Interviewer: The target is ribosomal-protein-serine acetyltransferase: MTETIKVSESLELHAVAENHVKPLYQLICKNKTWLQQSLNWPQFVQSEEDTRKTVQGNVMLHQRGYAKMFMIFKEDELIGVISFNRIEPLNKTAEIGYWLDESHQGQGIISQALQALIHHYAQSGELRRFVIKCRVDNPQSNQVALRNGFILEGCLKQAEFLNDAYDDVNLYARIIDSQ

The starting nanobody, numbered sequentially along its chain, is: QVQLQESGGGLVAAGGSLRLSCAASGNTFGIFLMGWYRQAPGKERELVASIFADGGAYYADSVKGRFTISRDNAKNTVYLAMASLKPEDTAVYYCAAAVRAGQYFNPENPHSYQYWGQGTQVTVSS

Computed backbone of the complex, before any changes:
């Protein structure tokens, strides 16, 4: 059973499923070089089998509520991922991650997906505190948090190792109470 | 931060048994998966077995039927019961824990785990 979250007339979020393996692998390969500039995992994607294991693992995590993974679809095209990488159920808190196909940047897609995701889980009362962590030196990611009503709560010094360096990470949060 | 402490390694004759333990301490809230990896000399670190917080277990093909992973949630401890040991099981065994899935979680990829123990040597003599 595939859970979907409507974002707009042309955008939907689809819960991770087995049929996403091939299009997700192809999208990662298309974007590998520029994703590696801000993410450490693309270098470990060597075959479609690696993506299959990731999809199957995330299906299990999604079903158990340890994490959530959604594919971002523009009409019928898979163009990115938005996820809860960590969920703390007792604190009703989730840490959000995302990435988007390079050719779809600059169209407000992540902001729309982010708003739809956080409101979906806030309306149900399942979550109320949403966290985004991003490197201090990544202005696009910081602006996504700020534009979407997240508040800077602090800076975690040298909290992320990427490309042979330790970088400072900004911690943003948004609190939404249920209706 | 999570600290992982392995114990139970040692020297054992082929056909023998060992039981490894891994105790997690510190900020253990949110550990959803713990597991065992091993690394033989000159080889890459490989998954042996892993277990979700709800008890679901996964095993590498090379150890199915001989190894059993289990957990005691009250003690934050994971166990690896190894039976019918073979010389090719000789390796340093590492405990690992995952608290964050990331956008590319894969239980067979060591980079999916955020915390690692120091390792314990298992040597199986012929």
């Amino acid at each position: 059973m595939t859970e979907t979250i409507k974002v707009s007339e042309s955008l939907e979020l689809h819960a991770v499923a087995e049929n996403h393996v091939k299009p997700l692998y192809q999208l990662i390969c298309k974007n590998k070089t520029w994703l590696q500039q801000s993410l450490n995992w693309p270098q470990f994607v060597q075959s479609e089998e690696d993506t299959r294991k990731t999809v199957q693992g995330n299906v299990m995590l999604h079903q158990r509520g340890y994490a959530k993974m959604f594919m971002i679809f523009k009409e019928d095209e898979l163009i990115g991922v938005i996820s809860f990488n960590r969920i703390e159920p007792l604190n009703k808190t989730a840490e959000i991650g995302y990435w988007l196909d390079e050719s779809h940047q600059g169209q407000g897609i992540i902001s729309q997906a982010l708003q739809a995701l956080i409101h979906h889980y806030a309306q149900s009362g399942e979550l109320r505190r949403f966290v985004i962590k991003c490197r201090v030196d990544n202005p696009q990611s910081n602006q996504v948090a700020l534009r979407n009503g997240f508040i800077l709560e602090g800076c975690l010094k040298q909290a992320e190792f990427l490309n042979d360096a330790y970088d400072d990470v900004n911690l943003y949060a948004r609190i939404i109470d249920s209706q | 931060q999570v600290q992982l402490q392995e114990s139970g390694g040692g020297l054992v004759a082929a056909g023998g048994s060992l039981r490894l333990s891994c105790a997690a301490s510190g900020n253990t809230f949110g550990i959803f998966l713990m597991g065992w990896y091993r690394q033989a000399p000159g080889k890459e670190r490989e998954l042996v077995a892993s277990i979700f917080a709800d008890g679901g277990a996964y095993y590498a093909d090379s150890v199915k039927g001989r190894f059993t992973i289990s957990r005691d949630n009250a003690k934050n401890t994971v166990y690896l019961a190894m039976a019918s040991l073979k010389p090719e099981d000789t390796a340093v065994y590492y405990c690992a824990a995952a608290v964050r899935a990331g956008q590319y979680f894969n239980p067979e990829n060591p980079h999916s785990y955020q915390y690692w123990g120091q390792g314990t040597q298992v040597t199986v003599s012929s």

Designer: All structures and outcomes here are computed predictions, untested by experiment.

Interviewer: The binder's E108, in CDR3, forms a salt bridge with the target's K53. Is E108D predicted to gain or lose affinity?

Designer: Likely neither. The shorter aspartate only grazes K53, which suggests that bridge contributes little.

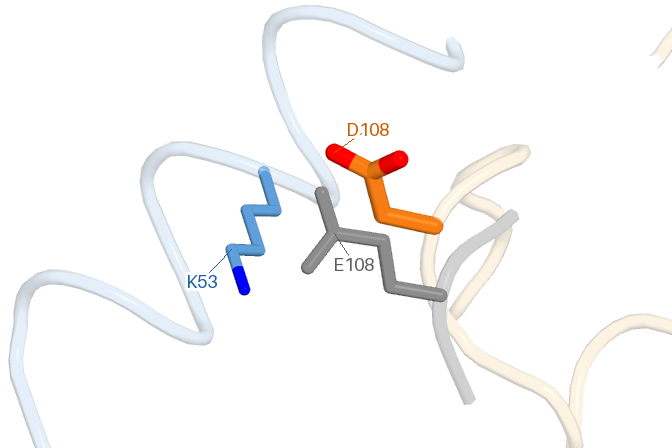
E108D beside target K53, with the old side chain gray, the new one orange and target residues blue. Each close-up shows one of several predicted models, with close polar atoms joined by dashes; the discussion ignores those that don't recur across predictions.

Interviewer: In CDR3, Y104 rests against target W41 and V45, and N106 against K53. How do Y104W and N106Q together alter the interaction?

Designer: They leave it essentially unaltered in the prediction. W104 lies against target W41, F44 and T54, while Q106 hydrogen-bonds to T54 and the D50 backbone. Either both mutations are neutral or their effects cancel.

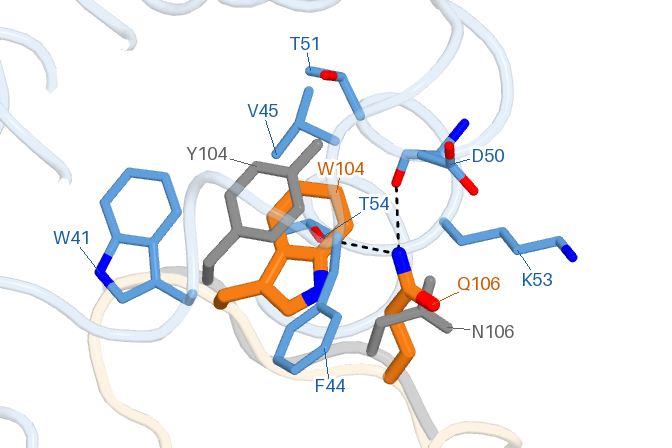
Y104W and N106Q near target W41, F44, D50, K53 and T54.

Interviewer: Also in CDR3, G102 brushes target N85, F105 covers G57 and L61, and N109 grazes F44. Does computed binding rise with G102Q, F105H and N109W?

Designer: No, it is predicted to fall sharply. The variant has no reliable bound arrangement, so contacts cannot tell us which mutation is responsible.

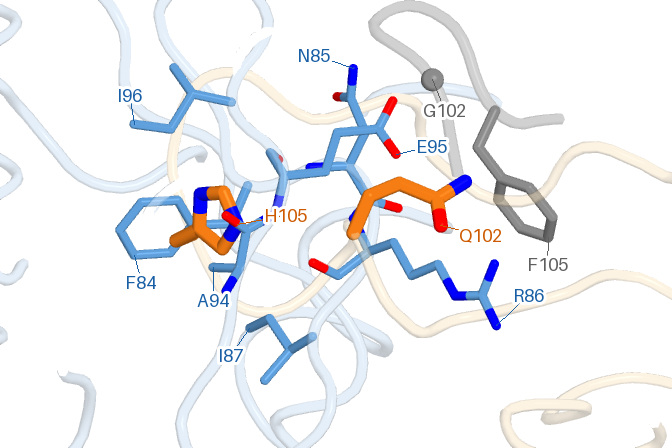
F105H and G102Q laid onto the earlier design's pose, near target N85, R86 and E95.

Interviewer: Y104 touches target W41 and V45. Would Y104F be expected to raise or lower binding?

Designer: Neither; it would likely stay level. F104 meets target W41 and F44, and its backbone hydrogen-bonds to T54. The hydroxyl seems dispensable in this design.

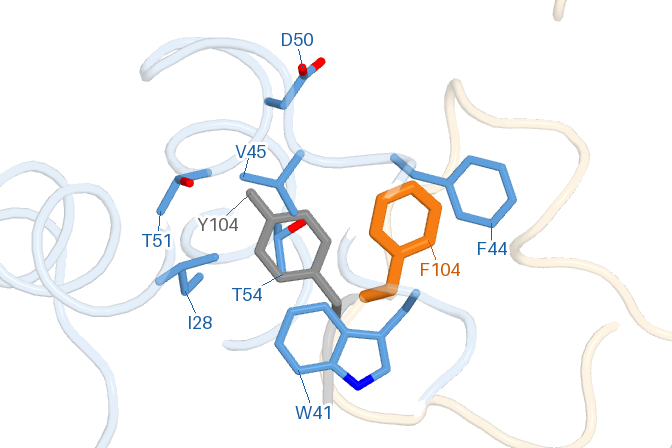
Y104F among target W41, F44, V45 and T54.

Interviewer: CDR3's R100 lies against target N85 and forms a salt bridge with E95, while N106 touches K53. Is the variant with R100H and N106G predicted to gain or lose affinity?

Designer: It likely loses it. H100 contacts target N85 and R86 but offers E95 only a hydrogen bond, and G106 has no lasting contact. The lost charge pairing, the missing side chain or both could be responsible.

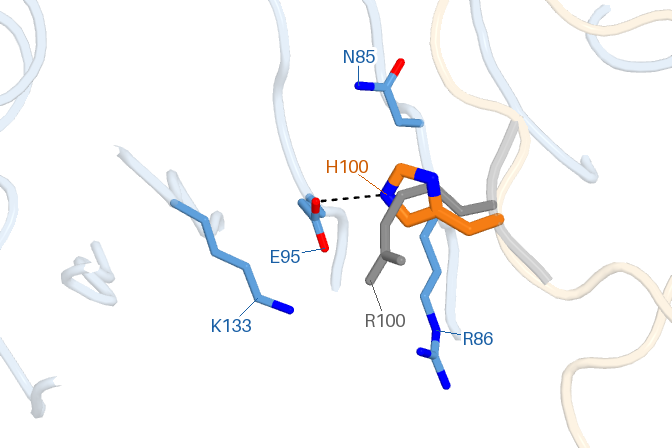
R100H near target N85, R86, E95 and K133.

Interviewer: F32, in CDR1, sits against target L61 and Y66. R100 pairs with E95, and G102 skims N85. What do F32L, R100K and G102L do?

Designer: The modelled interaction is diminished, despite a new backbone hydrogen bond from binder V99 to target R86. L32 loses L61, and L102 makes only glancing contacts. K100 keeps the salt bridge but approaches the target's positive K133. Poorer packing and repulsion are both plausible causes.

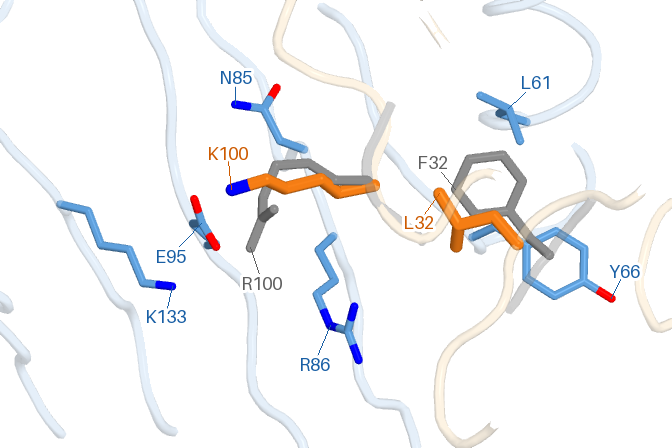
R100K and F32L with target L61, Y66, E95 and K133.

Interviewer: F105 covers G57 and L61 on a target helix. Does F105T increase modelled binding?

Designer: No, predicted binding falls. Threonine keeps L61 but loses G57. Glycine leaves an open patch on a helix, which a broad ring probably fills better.

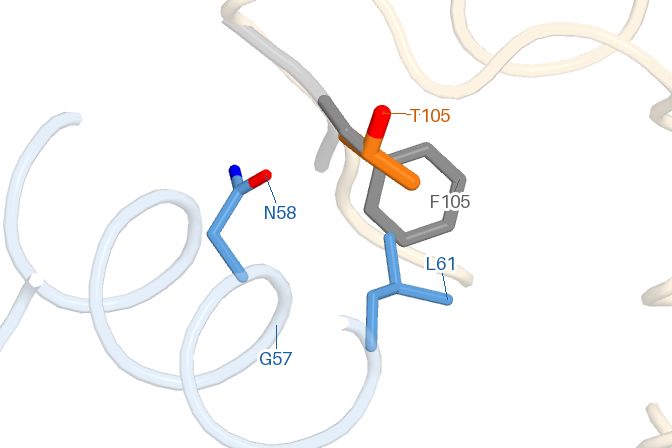
F105T beside target G57, N58 and L61.

Interviewer: G102 only just reaches target N85. Would G102S be predicted to raise or lower binding?

Designer: Most likely neither. Serine brushes target N58 instead, apparently too lightly to matter.

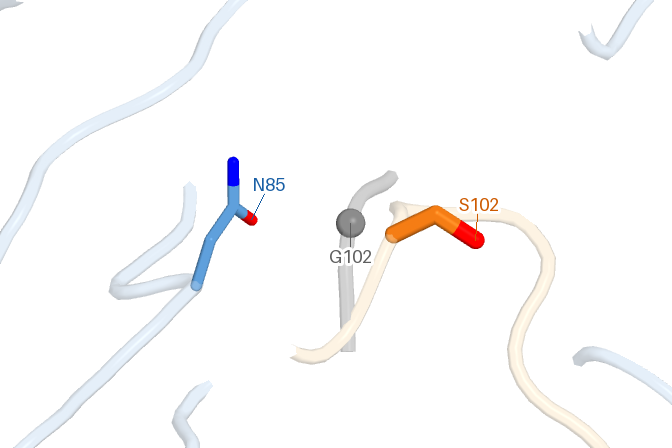
G102S near target N85.

Interviewer: CDR2's F52 lies against target M60, L61 and R64. Is F52Q expected to gain or lose affinity?

Designer: Predicted affinity holds about steady. Q52 retains only M60, while binder F29 picks up target P89. That may compensate, or the ring may contribute less than its contacts suggest.

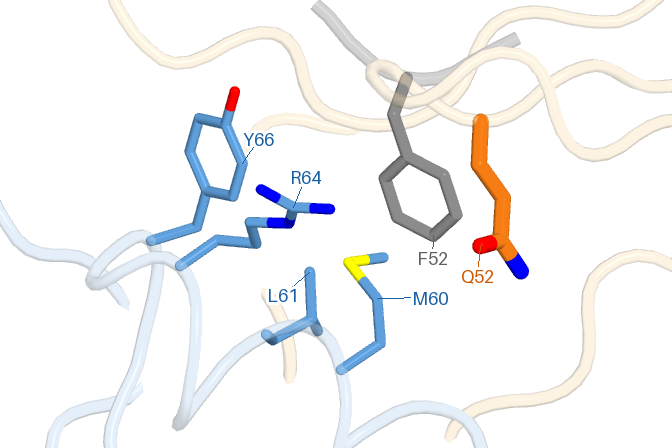
F52Q with target M60, L61, R64 and Y66.

Interviewer: N106 touches target K53. How does N106Q alone alter the interaction?

Designer: It is predicted to enhance it, and this becomes the working design. The longer amide hydrogen-bonds to target T54 and to both the side chain and backbone of D50, while staying against K53. Binder Y104 also gains a hydrogen bond to D50. Extra reach seems to establish a polar network, and tryptophan at 104 may have cancelled that benefit earlier.

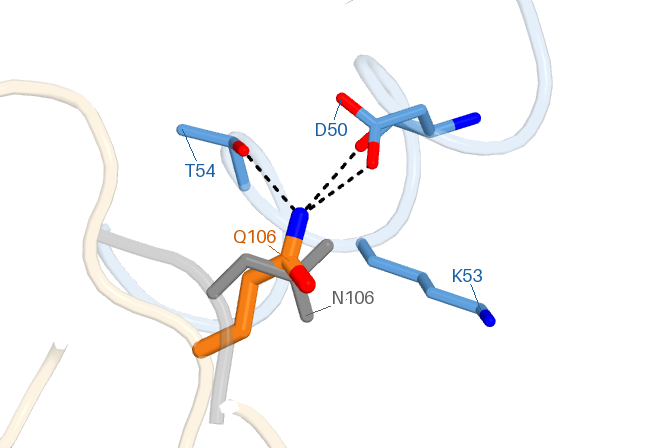
N106Q with target D50, K53 and T54.

Interviewer: Does predicted binding rise with F32I, replacing the ring against target L61 and Y66?

Designer: No, it is expected to fall. Like leucine, isoleucine keeps Y66 but loses L61. Spanning them seems to take an aromatic ring's reach.

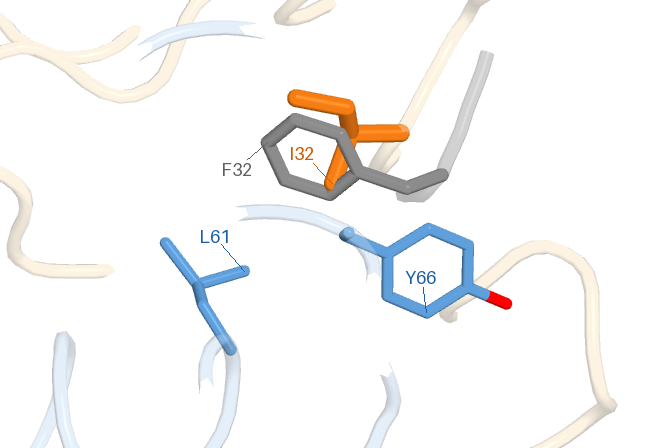
F32I beside target L61 and Y66.

Interviewer: G102 now grazes target N58 and N85, and CDR3's P107 touches M60. Would G102D with P107L be expected to raise or lower binding?

Designer: Raise it, most likely, and both join the working design. D102 adds a faint contact with target W41, L107 stays against M60, and binder D54 settles against Y66. Leucine might fit the methionine better or relax the loop, but these modest changes don't clearly explain the gain.

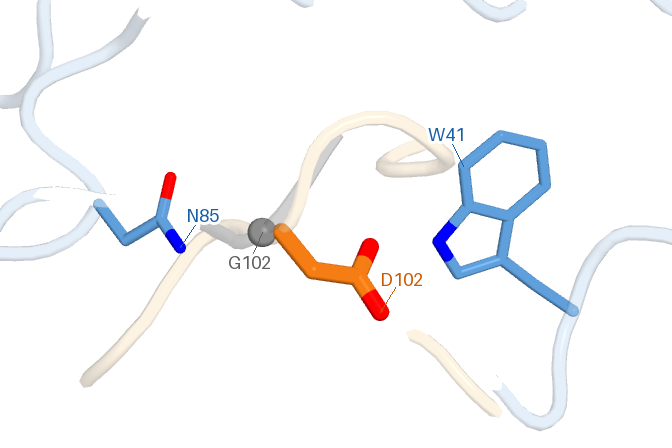
G102D near target W41 and N85.

Interviewer: F32 spans target L61 and Y66. In CDR2, D54 contacts Y66 and forms a salt bridge with R64, which G56 grazes. Is the variant with F32Y, D54T and G56D predicted to gain or lose affinity?

Designer: It likely loses it. Y32 preserves the ring's contacts. T54 in the binder keeps the backbone hydrogen bond to Y66 but loses the packing and salt bridge. D56 takes over that bridge, and binder Y58 hydrogen-bonds to R64. Relocating the charge may be a poor trade, though no mutation is isolated.

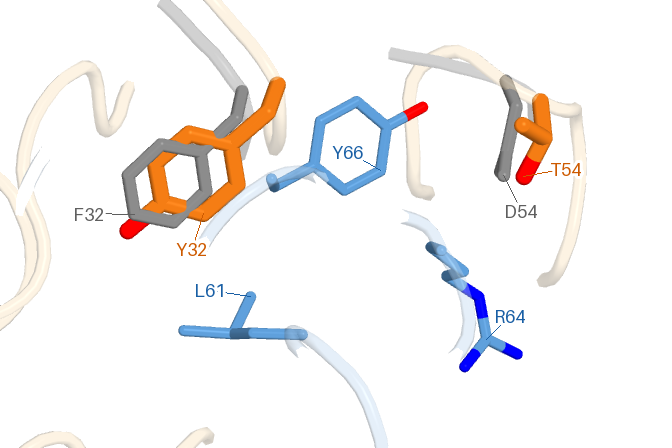
D54T and F32Y with target L61, R64 and Y66.

Interviewer: Y58 in CDR2 and A98 in CDR3 have no lasting target contact, and CDR3's H111 now only skims target F44. What do Y58N, A98V and H111R do?

Designer: The predicted interaction is enhanced, so all three enter the working design. R111 lies against F44, binder N58 brushes target M60, and V98 stays off the interface. Arginine on an aromatic ring is a plausible benefit, but the others could help by shaping the loops.

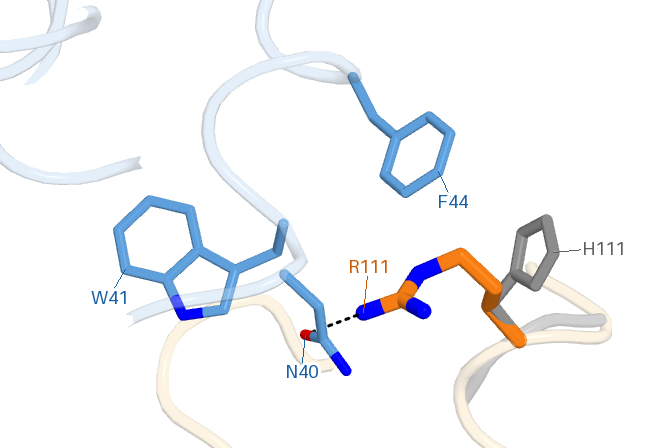
H111R near target N40, W41 and F44.

Interviewer: F52 contacts target M60, L61, R64 and Y66, and CDR3's A101 pairs backbones with N85. Y104 nestles among W41, F44 and V45, hydrogen-bonding to F44, D50 and T54. Does computed binding rise with F52Q, A101N and Y104M?

Designer: No, it is predicted to drop steeply. Q52 loses L61 and Y66, though it hydrogen-bonds to R64. N101 keeps the backbone pairing and adds target N58 and L61. M104 packs against W41, V45 and T54 without tyrosine's hydrogen bonds, and binder Q106 loses a bond to D50. Since F52Q alone was tolerated in an earlier design, I suspect the lost ring at 104 or crowding at 101.

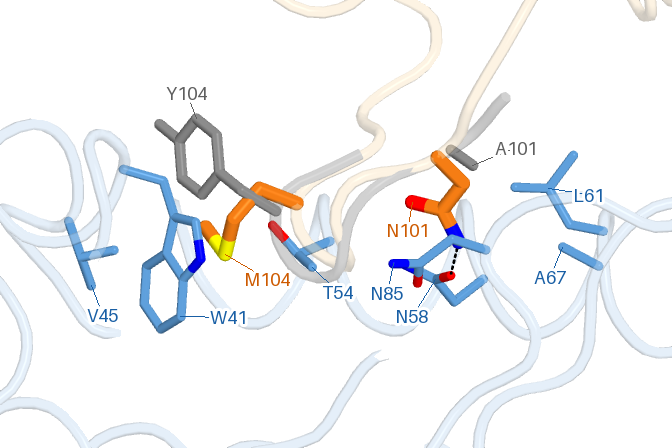
Y104M and A101N among target W41, V45, T54, N58, L61 and N85.

Interviewer: D102 lightly touches target W41, N58 and N85, while Q106 hydrogen-bonds to D50 and T54. Would D102G with Q106E be predicted to raise or lower binding?

Designer: Lower it, most likely. G102 gives up only the faint W41 contact. E106 still touches K53 but loses its hydrogen bonds and puts negative charge beside D50, and binder Y104 loses its bonds to D50 and T54. Repulsion probably disrupts the network, although the reversion at 102 may contribute.

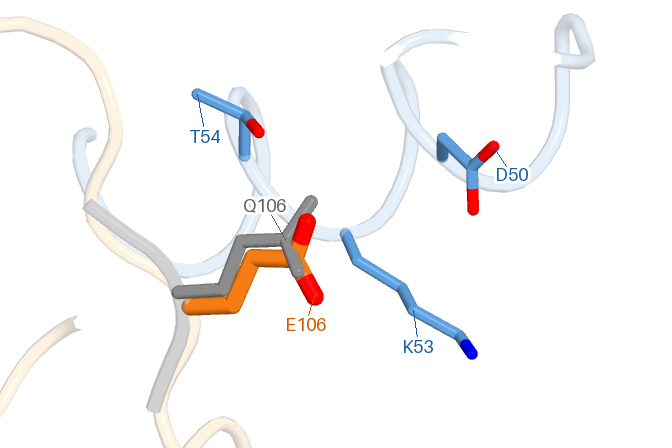
Q106E with target D50, K53 and T54.

Interviewer: Which design is best overall?

Designer: The one carrying Y58N, A98V, G102D, N106Q, P107L and H111R. It has a confidently modelled interface and is predicted to bind far better than the start: QVQLQESGGGLVAAGGSLRLSCAASGNTFGIFLMGWYRQAPGKERELVASIFADGGANYADSVKGRFTISRDNAKNTVYLAMASLKPEDTAVYYCAAVVRADQYFQLENPRSYQYWGQGTQVTVSS

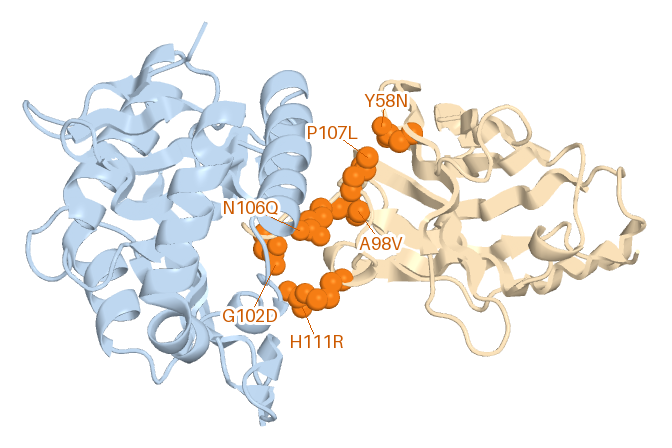
The final complex, with the target pale blue, the binder pale orange and mutated side chains as orange spheres.

Interviewer: What does this target want from a binder?

Designer: The predictions favor aromatic rings around target L61: F32 reaching across to Y66, and F105 covering G57. They favor a long, neutral amide at 106 for target D50 and T54, supported by Y104 beside W41 and F44. Binder Q103 also lies against W41 and hydrogen-bonds to S83, though it is never varied.

With less certainty, because they change only alongside other mutations, they favor keeping R100 opposite target E95, D54 opposite R64 and a small A101 paired with N85's backbone, and adding L107 against M60 and R111 against F44. Binder positions 52, 102 and 108 tolerate at least some change.

They argue against smaller, nonaromatic side chains at 32 or 105, and probably against removing the ring at 104 or placing an acid at 106, where the target's D50 outweighs any apparent attraction to K53.